# Designing a minibinder against a DUF6455 protein

The target was a DUF6455 domain-containing protein from Stappiaceae, possibly a single domain of it. Its site was mostly helical, with methionines, leucines and alanines lying beside arginines and a loop.

Target sequence: MSWMDRLNERAELMGRMMSAIGAVNKPNAGFSGANDLRVAATRCLSCGHTKQCREWLDAHPEGAAHAPAICPNANLFKEWTRYG

Starting minibinder, 94 residues: NLLLQKRRKLAQFILFVLLFYMPPKDFDRFWNKHAKKGSIKDYFRMQEIIAGHPKAQEKAEALMKKMMKSSSSREKAELALQIGKIMSKVLDNN

Modelled complex:
Amino acid sequence: MSWMDRLNERAELMGRMMSAIGAVNKPNAGFSGANDLRVAATRCLSCGHTKQCREWLDAHPEGAAHAPAICPNANLFKEWTRYG
Amino acid sequence: NLLLQKRRKLAQFILFVLLFYMPPKDFDRFWNKHAKKGSIKDYFRMQEIIAGHPKAQEKAEALMKKMMKSSSSREKAELALQIGKIMSKVLDNN
């Protein structure tokens, strides 16, 4: 798998996870939103559980309250859902 | 619509590339300029706008292919800045 294919896969999985759990409500005040996205993306790029992540997302087409425990962003995304 | 889904995936990929390869201060400026909804929802709103501009996506894709071939971190950052300029023009008009 090429470096570009790896990056593209992680972009897809991150977006699907955020949508599935509603991790989109945190206010984007100042530069905090950009930093939050950078942290989340970095964790997804380093994640070793992409197969489990994809399988979980496929199994939850209607979404879920929380990300699975194997998601490196589970705690970060929990904070992003609370601002709703 | 498969074509729309492809454009959405490419838009998402383009933003992910900017997030990683633009120097952090430049991405922060890009984000703050265009994040008009005031929440992380802007990440998805920007993707929908970019997906509606296939010629801009084609230009960005060509630059990303050059990034793939480069071994220079400086060159990758410069190419990401060029992609960011293209995307800023798209987002400014929407």

Every structure and binding outcome here was computed, not measured. All changes were to binder residues and were made on the incumbent, the best design so far.

## The first helix and its partners

The first design put isoleucine in place of Phe16, which lay against target Leu7, Arg10, Ala11, Met14 and Ala41, and tyrosine in place of loop residue Gly38, which shared a backbone hydrogen bond with target Asn28. Introduced together, they greatly impaired predicted binding. No reliable pose emerged; either the broad ring or the flexible glycine may have been needed.

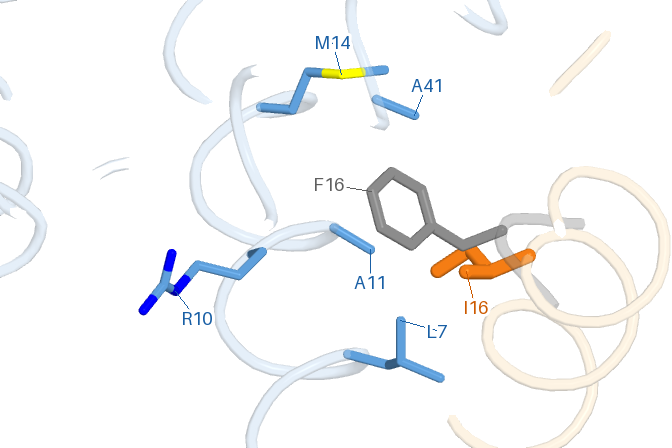
Isoleucine (orange) in place of Phe16 (gray), with target Leu7, Ala11 and Met14 (blue). Here and below, any dashes link polar atoms that lie close in one sampled model; the discussion ignores those that don't recur across predictions.

Next came glutamate in place of Leu19, which touched target Leu37, Arg38 and Ala41, and methionine in place of Asn32, which touched target Phe31. Placed in the incumbent, they shifted modelled binding sharply for the worse. Met32 met target Gly30 and Phe31, but Glu19 only grazed its neighbours, suggesting that a carboxylate suited this largely nonpolar spot poorly.

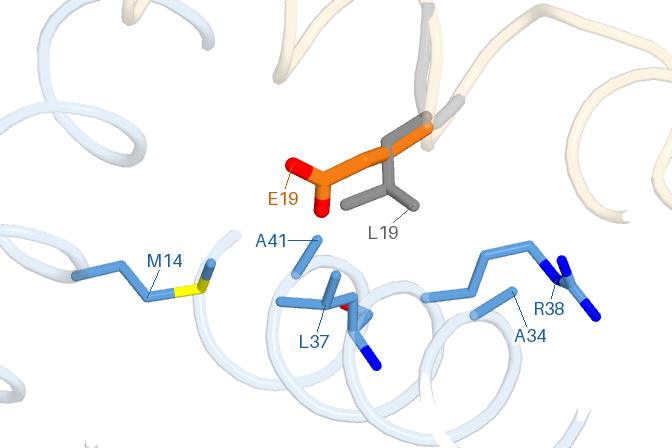
Glutamate in place of Leu19, with target Leu37, Arg38 and Ala41.

Arginine in place of the same Leu19 was paired with leucine in place of Phe20, which covered target Leu7, Ala41, Thr42 and Leu45. Relative to the incumbent, the predicted association weakened greatly. Arg19 kept only target Leu37, and Leu20 missed target Leu7. Reduced packing and repulsion from target Arg38 were both plausible causes.

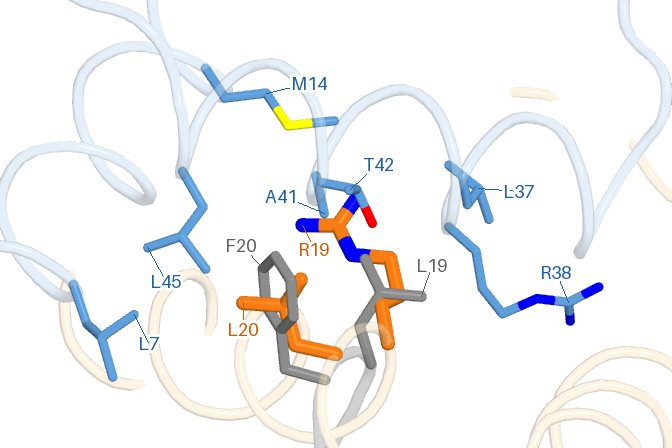
Arginine in place of Leu19 and leucine in place of Phe20, with target Leu37, Arg38 and Leu45.

Another design combined histidine in place of Lys9, which skimmed target Asn8, isoleucine again in place of Phe16, and serine in place of Phe44, which rested on target Gly15, Met18 and Val24. These changes severely impaired computed binding. The binder could not be placed reliably, perhaps because two aromatic contacts had gone at once.

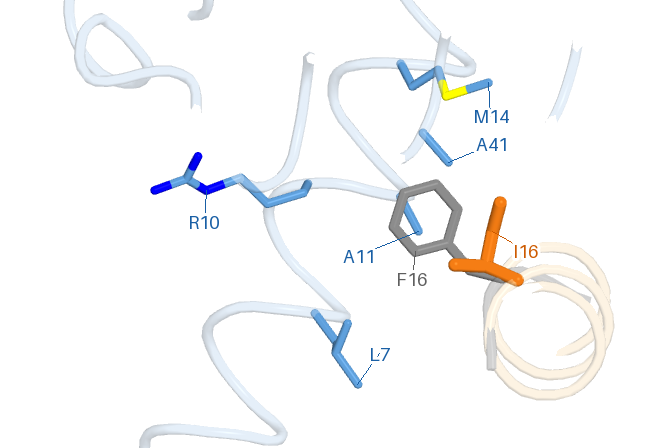
Isoleucine in place of Phe16, with target Leu7, Met14 and Ala41.

Leucine in place of Phe13, which contacted target Met4, Leu7 and Asn8, came with aspartate in place of Ser39, which hydrogen-bonded to the backbone of target Val24. Predicted binding shifted favorably, and this design became the incumbent. Leu13 kept the same partners, Asp39 lost the hydrogen bond, and binder Met68 gained target Trp3 and Leu7. A smaller residue at position 13 may have let the helices settle, though neither change was tested alone.

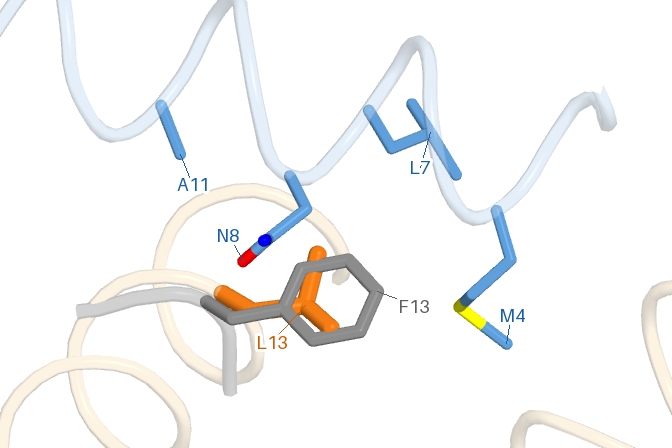
Leucine in place of Phe13, with target Met4, Leu7 and Asn8.

## The aromatic face

The next design put histidine in place of Phe16, which spanned two target helices, and glutamine in place of Tyr21, which hydrogen-bonded to target Trp3 and touched Leu7. The modelled association was much weaker than the incumbent's. No dependable pose remained; more polar side chains probably matched this greasy surface poorly.

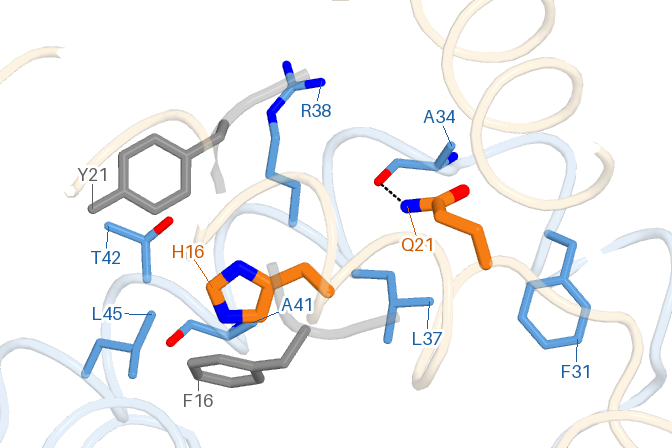
Histidine in place of Phe16 and glutamine in place of Tyr21, with target Leu37, Ala41 and Leu45.

Phenylalanine in place of Tyr21, the partner of target Trp3, accompanied valine in place of Trp31, which covered target Gly33, Ala34 and Leu37, and threonine in place of Phe44, beside target Met18. Together they greatly impaired predicted binding. Without a trustworthy pose, the lost hydroxyl and the two lost aromatic side chains all remained suspects.

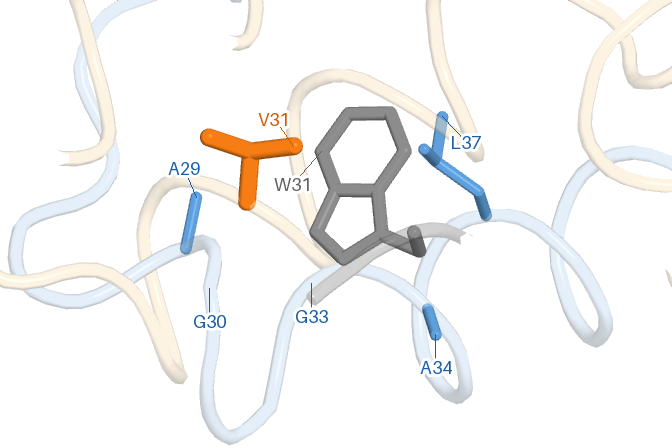
Valine in place of Trp31, overlaid on the earlier pose, with target Gly33, Ala34 and Leu37.

Tryptophan went in place of Phe16, over target Leu7 and Met14, and arginine in place of Ile40, which nestled against target Val24, Leu37 and Trp80. Computed binding shifted far downward, leaving no convincing pose. The larger ring may have crowded its site, or arginine may have forced a charge into a hydrophobic patch.

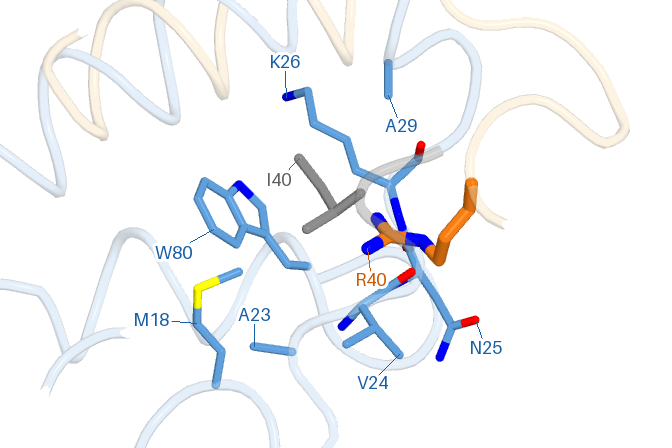
Arginine in place of Ile40, overlaid on the earlier pose, with target Met18, Val24 and Trp80.

## Around the target's Leu37 and N-terminus

Isoleucine in place of Leu19, which met target Leu37, Arg38 and Ala41, was combined with alanine in place of Lys69, which had no lasting target contact. The predicted association was essentially unaltered, and the incumbent stayed. Ile19 retained target Leu37 and Arg38, suggesting that its contact with Ala41 was dispensable.

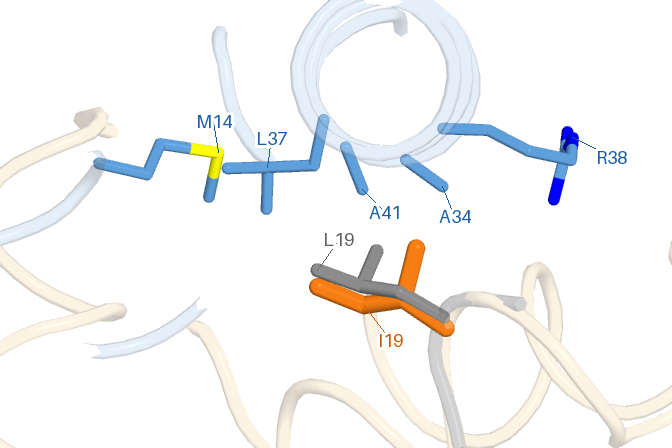
Isoleucine in place of Leu19, with target Leu37, Arg38 and Ala41.

The following design had glutamine in place of Lys9, near target Asn8; lysine in place of Gln12, against target Ala11; and phenylalanine in place of Met68, against target Trp3, Met4 and Leu7. They had no appreciable effect on modelled binding and were not kept. Gln9 hydrogen-bonded to target Asn8, Lys12 made only glancing contact, and Phe68 kept methionine's partners. Exposed hydrogen bonds often add little because they replace bonds to water, which may have applied here.

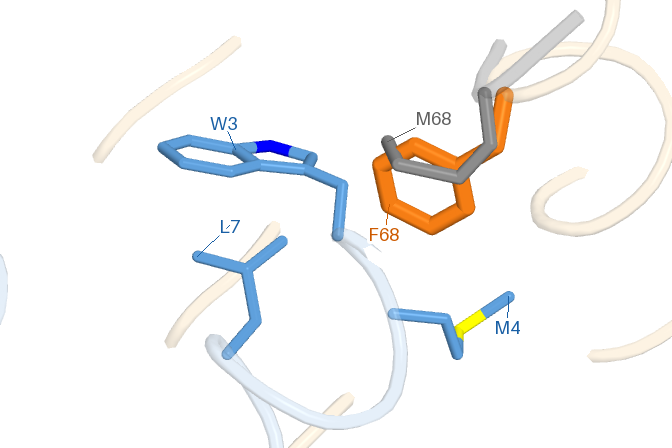
Phenylalanine in place of Met68, with target Trp3, Met4 and Leu7.

Glutamine in place of Trp31, over target Gly33, Ala34 and Leu37, came with isoleucine in place of Met68, at the target's N-terminus. Predicted binding shifted steeply for the worse. No pose was credible; losing tryptophan's flat surface was a likely cause, although isoleucine could have contributed.

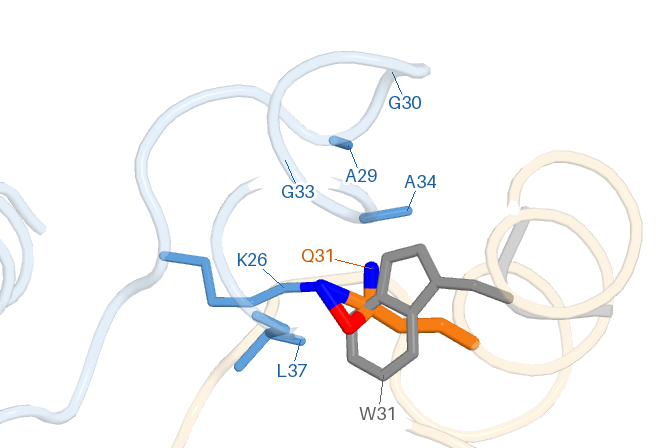
Glutamine in place of Trp31, with target Gly33, Ala34 and Leu37.

Then came threonine in place of Leu19, on the target's Leu37 patch; serine in place of Asp39, which brushed target Val24 and Lys26; and glutamate in place of Met68, on target Trp3, Met4 and Leu7. The computed association strengthened, making this the incumbent. Thr19 touched only target Leu37, Ser39 skimmed the target's loop, and Glu68 leaned on target Trp3 while hydrogen-bonding to the backbone of Met4. Binder Phe16 gained target Leu45, and binder Phe20 gained target Ala41 and Thr42. Glutamate may have suited the free backbone amides where a target helix began, but no single change could be credited.

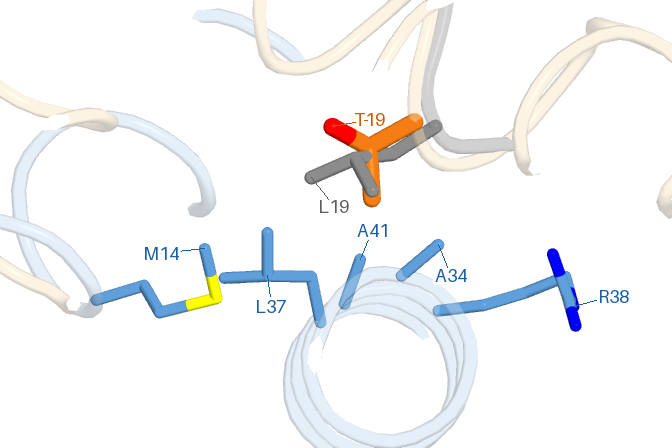
Threonine in place of Leu19, with target Leu37, Arg38 and Ala41.

## The second and third helices

Glutamate in place of Phe27, which lay on target Ala34 and Leu37, accompanied isoleucine in place of Glu68, the partner of target Trp3 and Met4. The pair greatly impaired predicted binding. Glu27 formed a salt bridge with target Arg38, and Ile68 touched target Trp3, Met4 and Leu7. These contacts apparently could not repay the lost ring and backbone hydrogen bond.

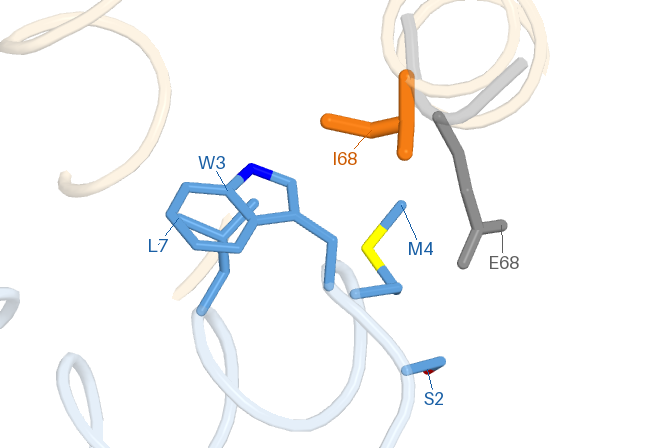
Isoleucine in place of Glu68, with target Trp3, Met4 and Leu7.

Another design put valine in place of Phe27, beside target Ala34; alanine in place of Asp28, salt-bridged to target Arg38; and valine in place of Phe44, on target Gly15, Met18 and Val24. Modelled binding shifted very unfavorably. The binder moved: Ala28 met target Phe31, Val27 scarcely reached the target, and Val44 lost steady contact. The shorter side chains probably left the interface underfilled.

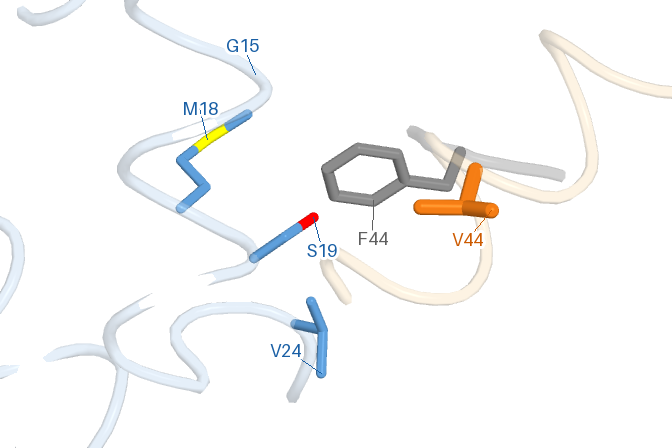
Valine in place of Phe44, with target Gly15, Met18 and Val24.

Phenylalanine in place of Gln12, on target Ala11, joined tyrosine in place of Trp31, on target Phe31, Gly33, Ala34 and Leu37, and isoleucine in place of Leu81, outside the interface. The predicted association fell far below the incumbent's. Phe12 only grazed target Ala11, while Tyr31 exchanged target Phe31 for Asn28. These modest differences did not explain so large a loss.

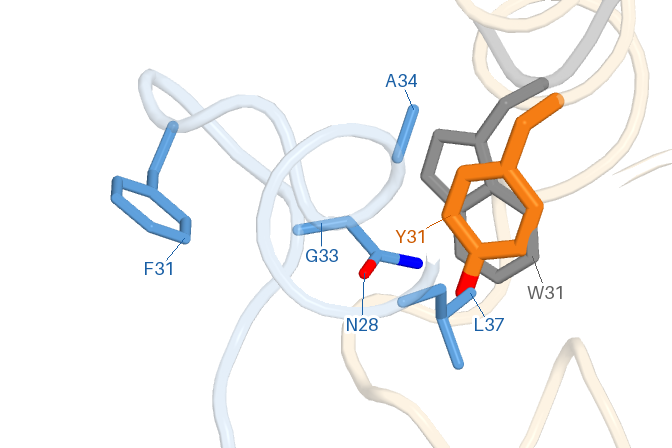
Tyrosine in place of Trp31, with target Asn28, Phe31 and Leu37.

Glutamate in place of Tyr21, on target Trp3 and Leu7, came with glutamine in place of Ser39, near target Asn28 and Phe31, and methionine in place of Tyr43, on target Met14, Met18 and Leu37. Together they severely impaired computed binding. The pose became uncertain, possibly because two rings had left hydrophobic patches.

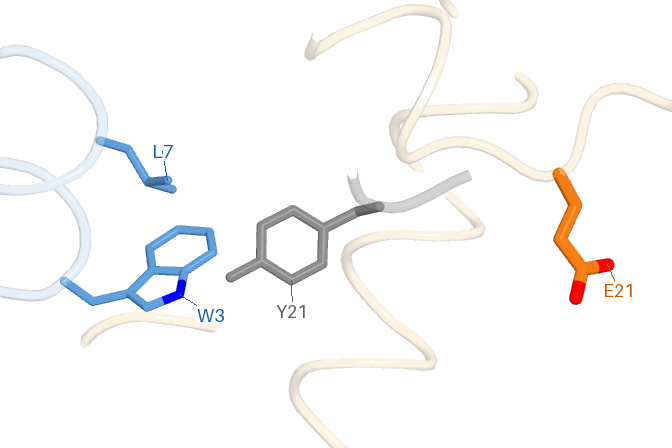
Glutamate in place of Tyr21, overlaid on the earlier pose, with target Trp3 and Leu7.

## The whole interface

The best design carried leucine in place of Phe13, threonine in place of Leu19 and glutamate in place of Met68, with position 39 back to serine. It was predicted to bind far better than the start, through a confidently modelled interface.

Final sequence: NLLLQKRRKLAQLILFVLTFYMPPKDFDRFWNKHAKKGSIKDYFRMQEIIAGHPKAQEKAEALMKKMEKSSSSREKAELALQIGKIMSKVLDNN

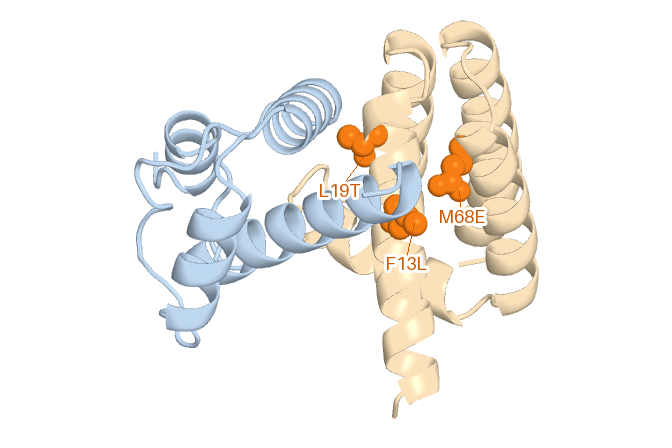
The final complex, with the target pale blue, the binder pale orange and side chains differing from the start as orange spheres.

The predictions favored a broad hydrophobic face on the binder: Phe16 and Phe20 across the target's helices, Tyr21 at target Trp3, Phe27 and Trp31 around target Ala34 and Leu37, and Ile40, Tyr43 and Phe44 around target Met18. The favored design added acidic residues with specific partners, Asp28 for target Arg38 and Glu68 for the backbone of target Met4. Leucine sufficed at binder position 13, and position 19 accepted uncharged leucine, isoleucine or threonine.

Because changes always came in groups, advice on single positions remained an inference. The predictions argued against charge at binder positions 19, 27 and 40, against shrinking Phe44, and against replacing Phe16 or Trp31, even with another aromatic residue.